A minibinder for the tail fiber assembly protein of Enterobacter sp. R1(2018)

The surface that the binder covered on this tail fiber assembly protein ran from a short strand and its neighbouring helix, across several loops, to an extended segment leading into a glutamine-rich helix. The binder was a 73-residue miniprotein of four helices. However plausible they seem, the structures and binding effects described here were all computed, not measured.

Target sequence: MYFFSNQDGGFYPEDTLKYCKSIGALPDDLVEVSADEYDEFTGANPDGKLPRYNKKMLWVDAPPIQYTREQLIMQAQQKKTAFMVTANQSIAPLQDAIDLGIATEREVACLQLWKKYRVELNRIDTSLAPDIDWPTSPA

Starting binder sequence: QRRRIFRDKYFILARALRRYIGNPEDLLQFIRENRIPISLVYQVLLELKKNGEFSEEEVERYIRAFKEYRKRQ

Predicted starting complex, target first:
Amino acid sequence: MYFFSNQDGGFYPEDTLKYCKSIGALPDDLVEVSADEYDEFTGANPDGKLPRYNKKMLWVDAPPIQYTREQLIMQAQQKKTAFMVTANQSIAPLQDAIDLGIATEREVACLQLWKKYRVELNRIDTSLAPDIDWPTSPA
Amino acid sequence: QRRRIFRDKYFILARALRRYIGNPEDLLQFIRENRIPISLVYQVLLELKKNGEFSEEEVERYIRAFKEYRKRQ
Repeated sequence: MYFFSNQDGGFYPEDTLKYCKSIGALPDDLVEVSADEYDEFTGANPDGKLPRYNKKMLWVDAPPIQYTREQLIMQAQQKKTAFMVTANQSIAPLQDAIDLGIATEREVACLQLWKKYRVELNRIDTSLAPDIDWPTSPA
Repeated sequence: QRRRIFRDKYFILARALRRYIGNPEDLLQFIRENRIPISLVYQVLLELKKNGEFSEEEVERYIRAFKEYRKRQ
């Protein structure tokens, strides 16, 4: 009736079980669970807990999320892009003030810090994730 | 109570599945970061197919990506 997989950390109701079987997507560790266990363990998780099966359904501490090298590189690329957007947004009004000849001494100094940050950021090689020394933002 | 919680996850996943249709790897990262089991994603995908919100091609695109992901594990 209801099945659970420790590999997937999830439940397979009958219609989902049938569908996944037809497309060859079932895990090989399915165990049958009671309707009461299904109802309890598909509800709101206790803080920091995930469902697991060991002789019965249990709430266990969630393990840390593990990422592949490709996923870590993608996360670093997204981080670099977000930092570049912030840097560009901070630079634009400071550069406008300089271009108009109305920049204060503080604005000139601030622009230099942001431009240095942007240069350092652009040089980051995200393929070296997770071993990346991110530059410190002026903000 | 439990139907409401599933319905909330359903709407979040349905929105994510639409957003990431062009790059299913982004969906896989989303579900990993939110600790969403792949079986729940299959449940939602089946419902979206049943109600006509996803075509068979769109569903198959995700199924192919999920199978390749499982092989790399």

In the starting model, the binder's third helix lay against the target's strand at Gly10 to Tyr12 and the helix bearing Tyr19. Its fourth helix reached target Asp8 and Ile23, its first met the region from Asp39 to Ala44, and its second faced Ile65 and Gln71. Each trial made a single swap in the running best, which at first was the starting binder.

1. The swap p.Ser39Leu, in the third helix, was predicted to be very harmful. Binder Ser39 had hydrogen-bonded to the backbone of target Phe11 while resting against Tyr12. With leucine, the binder could not be placed reliably on the target. A likely reading is that the branched side chain needed more room than there was beside the strand, and it also lacked serine's hydroxyl.

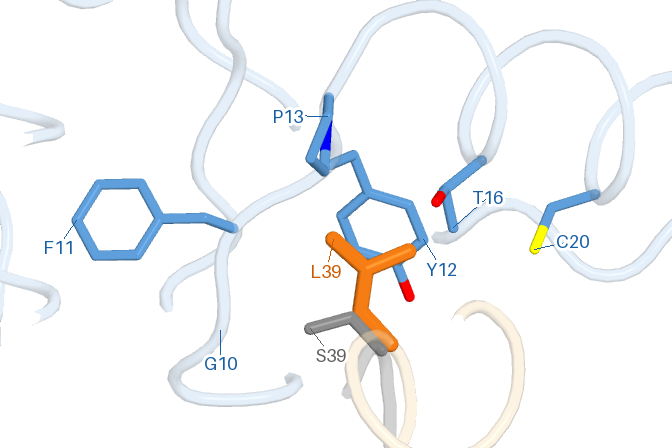
The p.Ser39Leu variant laid onto the earlier design's pose, with the old side chain in gray, the new one in orange and target residues, including Phe11 and Tyr12, in blue. The close-ups each come from a single predicted structure, whose polar contacts are dashed; the text counts only contacts that most of the models share.

2. In the first helix, p.Arg2Lys was predicted to be harmless, with no real gain. The arginine had lain against target Asp39 and Gly43, hydrogen-bonding to the Asp39 backbone, whereas the lysine formed a salt bridge with target Asp15. Binder Arg70 also picked up target Pro27. One polar contact seems to have stood in for another, and the swap was not kept.

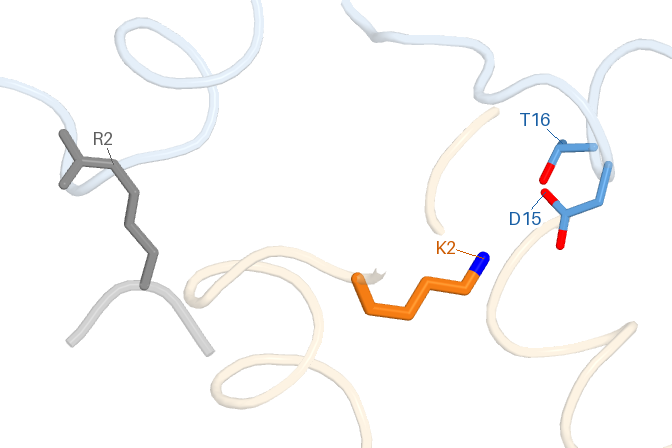
The p.Arg2Lys swap near target Asp15 and Thr16, with the old binder laid onto the new pose.

3. The prediction for p.Arg70Met, in the fourth helix, was a harmful one. Arginine had made a salt bridge with target Asp8, which methionine only grazed. Methionine is long and flexible but uncharged, so the loss of the charge pair probably explains the cost. Arg70 stayed.

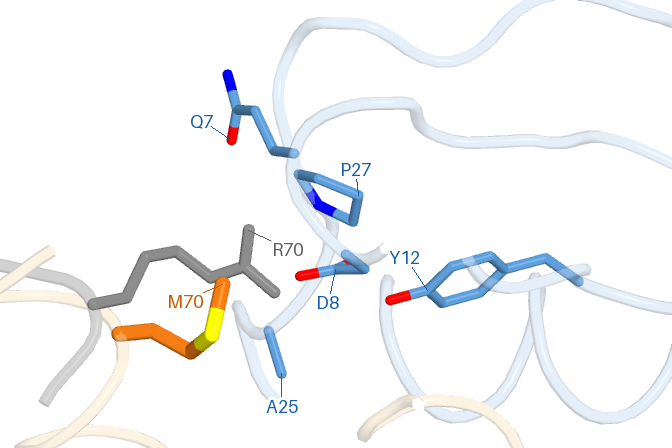
The p.Arg70Met swap with target Asp8, Tyr12, Ala25 and Pro27.

4. On the second helix, p.Arg32Trp came out as harmless in the prediction. Arginine had leaned on target Ile65 and hydrogen-bonded to Gln71, while tryptophan spread over Ile65, Gln66, Tyr67 and Gln71 without that bond. The broader packing may simply have offset the lost polar contact. The running best did not change.

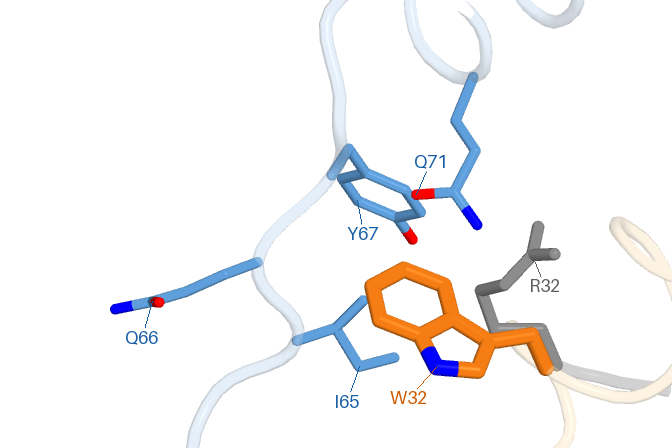
The p.Arg32Trp swap beside target Ile65, Gln66, Tyr67 and Gln71.

5. The third-helix swap p.Ser39Asn was predicted to be severely harmful and was dropped. Asparagine kept the hydrogen bond to the target's Phe11 backbone and the contact with Tyr12, and added Gly10. Elsewhere, binder Lys67 gained target Ala25 and binder Arg70 bonded to Tyr12, but binder Arg2, Arg35 and Pro37 lost their packing against target Asp39, Leu50 and Gly10, respectively. This suggests that accommodating the larger side chain disturbed the fit well beyond its own site.

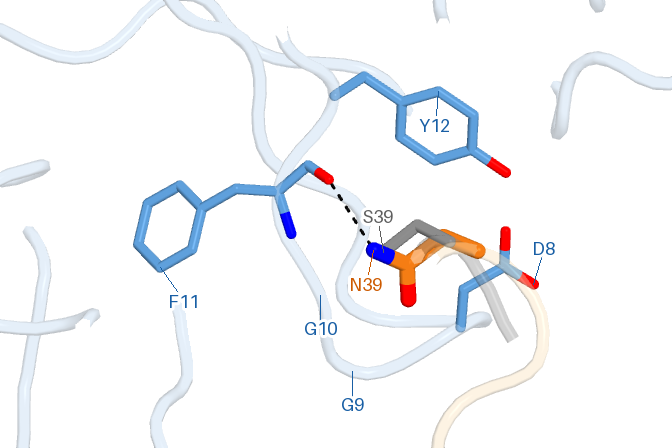
The p.Ser39Asn swap along target Asp8 to Tyr12.

6. At the start of the third helix, p.Ile38Leu was predicted to be helpful, and it became the running best. The residue's own contacts did not explain this, since isoleucine had sat against target Asp8 and leucine hardly reached it. The gains appeared on the binder's fourth helix, where Lys67 met target Ala25, and Arg70 hydrogen-bonded to target Tyr12 and touched Pro27. Moving the side-chain branch away from the backbone may have let the helices settle more comfortably.

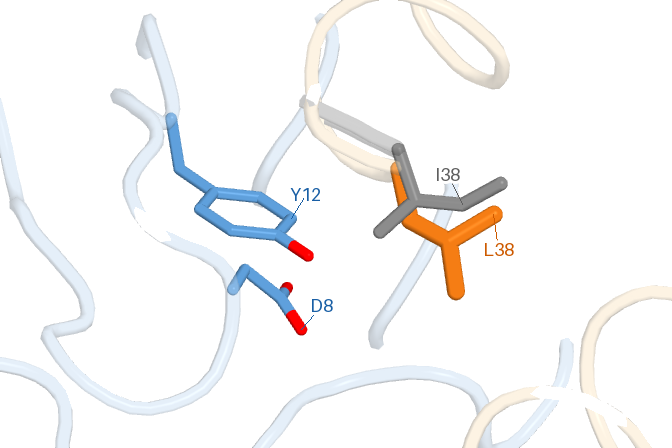
The p.Ile38Leu swap next to target Asp8 and Tyr12.

7. A turn further along, p.Tyr42Gln was predicted to be harmful relative to the Leu38 design. The tyrosine ring had covered target Cys20 and Ala25. Glutamine kept Ala25 and hydrogen-bonded to its backbone and to target Tyr12, but gave up Cys20. Binder Pro37 and Leu38 gained contacts with target Gly9 and Asp8, while binder Lys67 lost its bond to the target's Ile23 backbone. The new hydrogen bonds apparently could not repay these losses, perhaps because polar groups must shed water to form them. Tyr42 stayed.

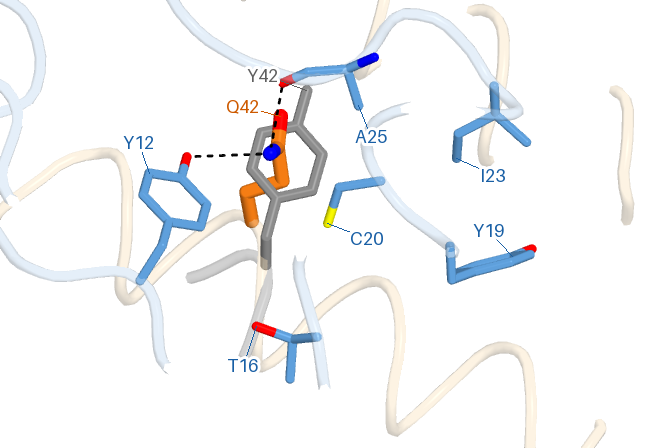
The p.Tyr42Gln swap among target Tyr12, Cys20, Ile23 and Ala25.

8. The swap p.Ser39Asn, now made alongside Leu38, was again predicted to be very harmful. Asparagine retained serine's contacts with target Gly10 and Tyr12 and its bond to the Phe11 backbone, and also pressed against Phe11. As before, binder Arg35 lost target Leu50 and binder Pro37 lost target Gly10. The repeat suggests that extra bulk here displaced the binder's preceding loop.

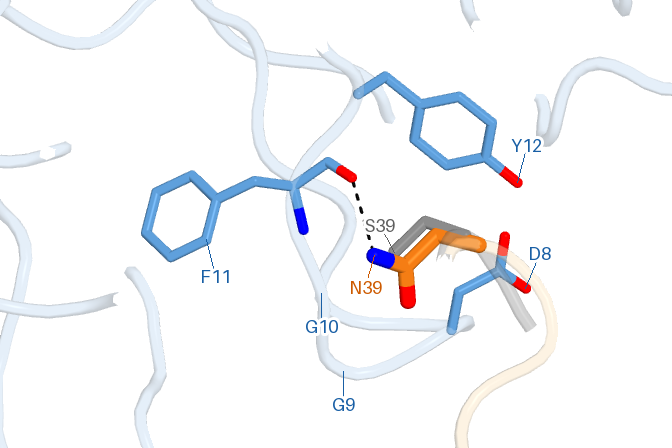
The p.Ser39Asn swap in the Leu38 design, with target Gly10, Phe11 and Tyr12.

9. Early in the second helix, p.Asp26Ser was predicted to be harmless but no improvement. Aspartate had only brushed target Gln78, and serine found no lasting partner, although binder Arg32 regained its hydrogen bond to target Gln71. The position seemed too peripheral to matter much, and Asp26 remained.

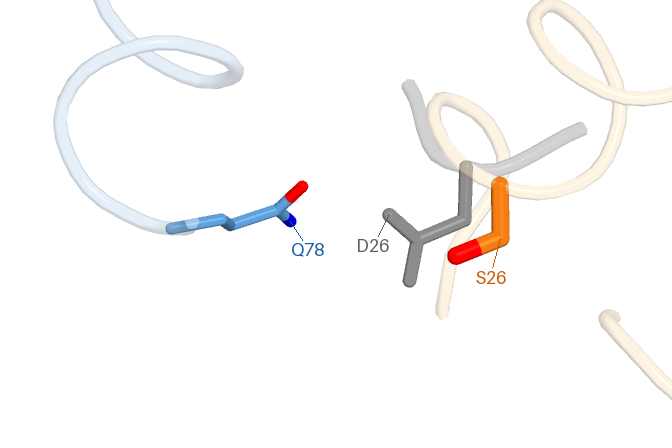
The p.Asp26Ser swap near target Gln78.

10. For p.Leu46Phe, in the third helix, the predicted effect was neutral. Both side chains rested on target Tyr19, and binder Ser39 lost its contact with target Gly10. The aromatic ring apparently offered nothing beyond what leucine supplied, and it was not adopted.

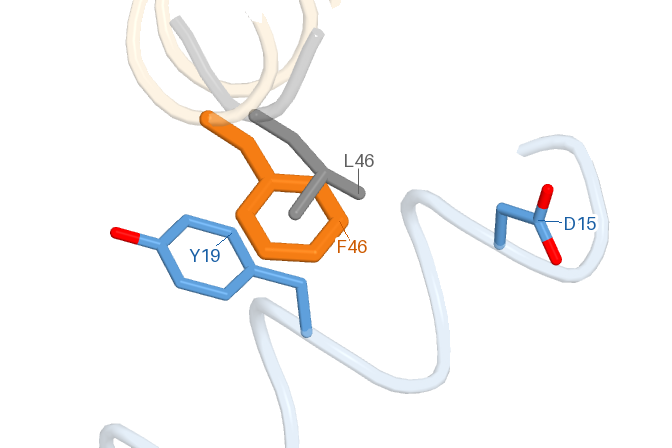
The p.Leu46Phe swap with target Asp15 and Tyr19.

11. The first-helix swap p.Phe11Ile was predicted to be harmless and left the running best as it was. Neither side chain held a consistent contact with the target, so exchanging one hydrophobic residue for another presumably left the interface undisturbed.

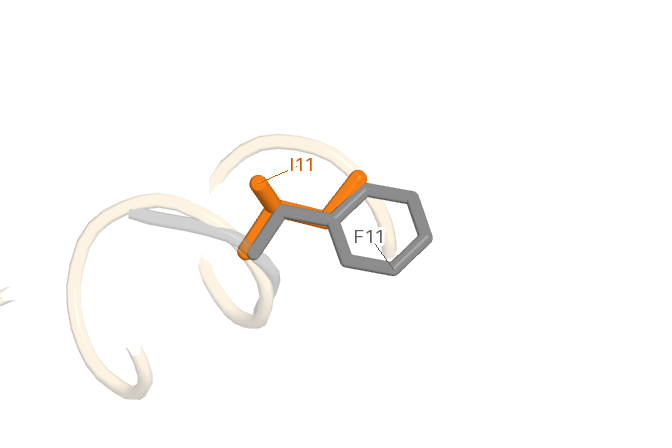
The p.Phe11Ile swap, with no target residue close enough to be drawn.

12. With p.Glu33Phe, in the second helix, predicted binding was essentially unchanged. Glutamate had lain against target Tyr67, whereas phenylalanine merely skimmed Ile65 and Tyr67. A hydrophobic ring pays mainly when it is buried, and this one probably was not. Glu33 stayed.

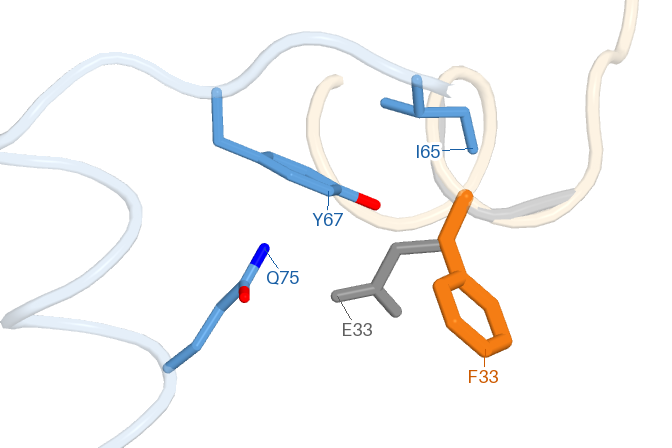
The p.Glu33Phe swap near target Ile65, Tyr67 and Gln75.

13. Back in the third helix, p.Ser39Phe was predicted to be strongly harmful. Serine had fitted against target Gly10 and Tyr12 and bonded to the Phe11 backbone, but the variant gave no trustworthy model of the complex. Aliphatic, polar and aromatic replacements had all fared badly, which points to their greater size as the shared problem.

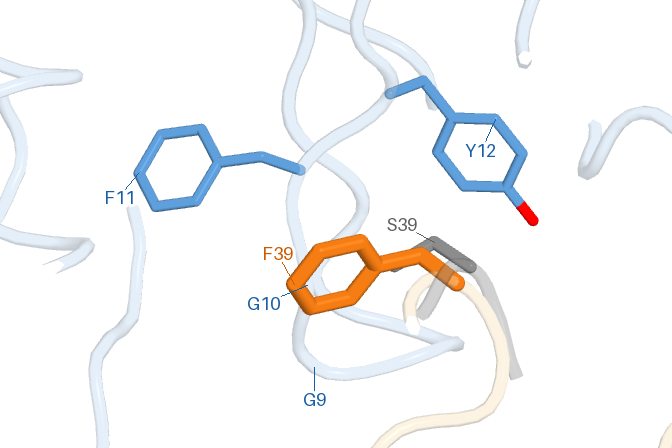
The p.Ser39Phe swap beside target Gly9 to Tyr12.

14. The second-helix swap p.Gln29Leu was predicted to be helpful and joined Leu38 in the running best. Glutamine had made only glancing contact with target Met74, Gln75 and Gln78. Leucine nestled among Tyr67, Gln71, Met74 and Gln75, while binder Arg32 gained a hydrogen bond to target Gln71 and binder Pro37 reached target Gly9. The target's tyrosine ring, methionine and glutamine methylenes probably formed a nonpolar patch that suited leucine better than an amide.

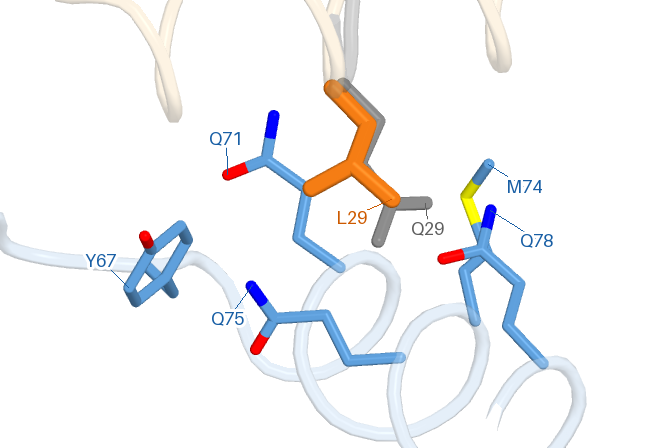
The p.Gln29Leu swap with target Tyr67, Gln71, Met74, Gln75 and Gln78.

15. In the third helix, p.Leu46His was predicted to be harmless, though no better. Leucine had touched target Asp15 and Tyr19, and histidine kept only Tyr19. Binder Tyr42 gained target Ile23 as binder Pro37 lost target Gly9. Since leucine, phenylalanine and histidine all served, covering Tyr19 seemed to demand no particular chemistry. Leu46 was retained.

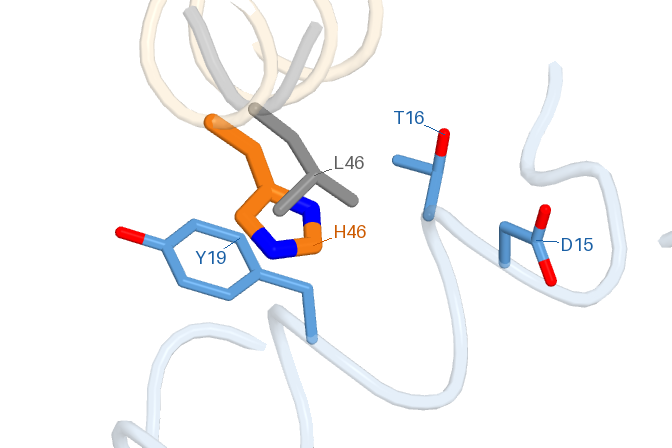
The p.Leu46His swap beside target Asp15, Thr16 and Tyr19.

16. At the far end of the third helix, p.Asn51Ser was neutral in the prediction and was not carried forward. Neither asparagine nor serine engaged the target in any sustained way, which fits the lack of effect.

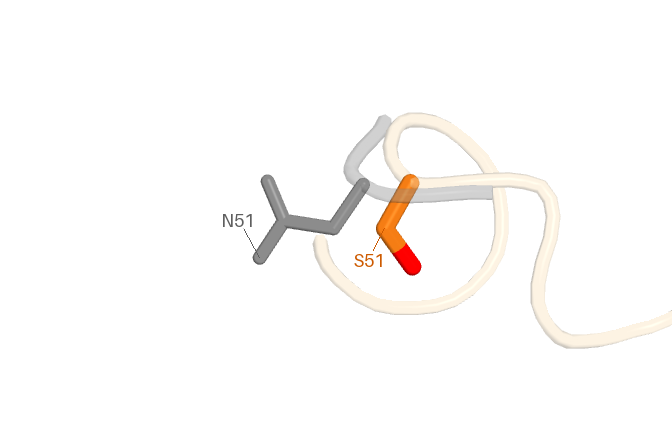
The p.Asn51Ser swap, with no target residue near enough to appear.

The best design overall carried p.Gln29Leu and p.Ile38Leu. It was predicted to bind better than the starting binder, and its interface was modelled with confidence.

Final binder sequence: QRRRIFRDKYFILARALRRYIGNPEDLLLFIRENRIPLSLVYQVLLELKKNGEFSEEEVERYIRAFKEYRKRQ

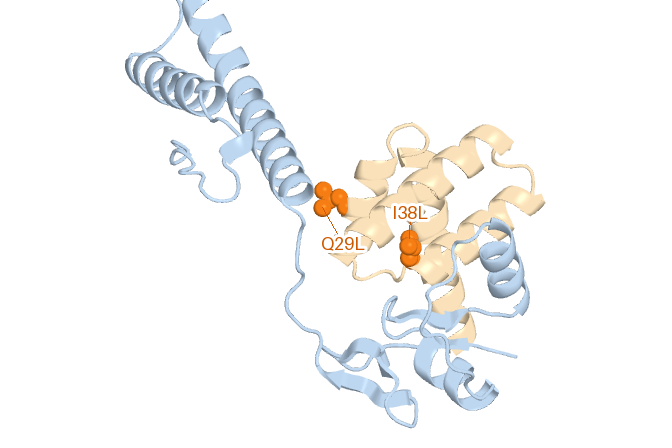
The whole final complex, with the target in pale blue, the binder in pale orange and the changed side chains, Leu29 and Leu38, as orange spheres.

For this target, the predictions favored a small residue at binder position 39, where serine bonded to the backbone of the target's strand. Around it they preferred tyrosine at 42 over target Cys20 and Ala25, a positive side chain at 70 opposite target Asp8, and leucine rather than isoleucine at 38. On the second helix they favored a hydrophobic leucine at 29, set against target Tyr67 and Met74. Binder Arg35 and Lys67 also hydrogen-bonded to the target's backbone, but neither was varied.

Binder positions 2, 11, 26, 32, 33, 46 and 51 tolerated the swaps tried without predicted benefit. What the predictions argued against was removing the charge at 70, trading the ring at 42 for an amide and, above all, adding bulk at 39.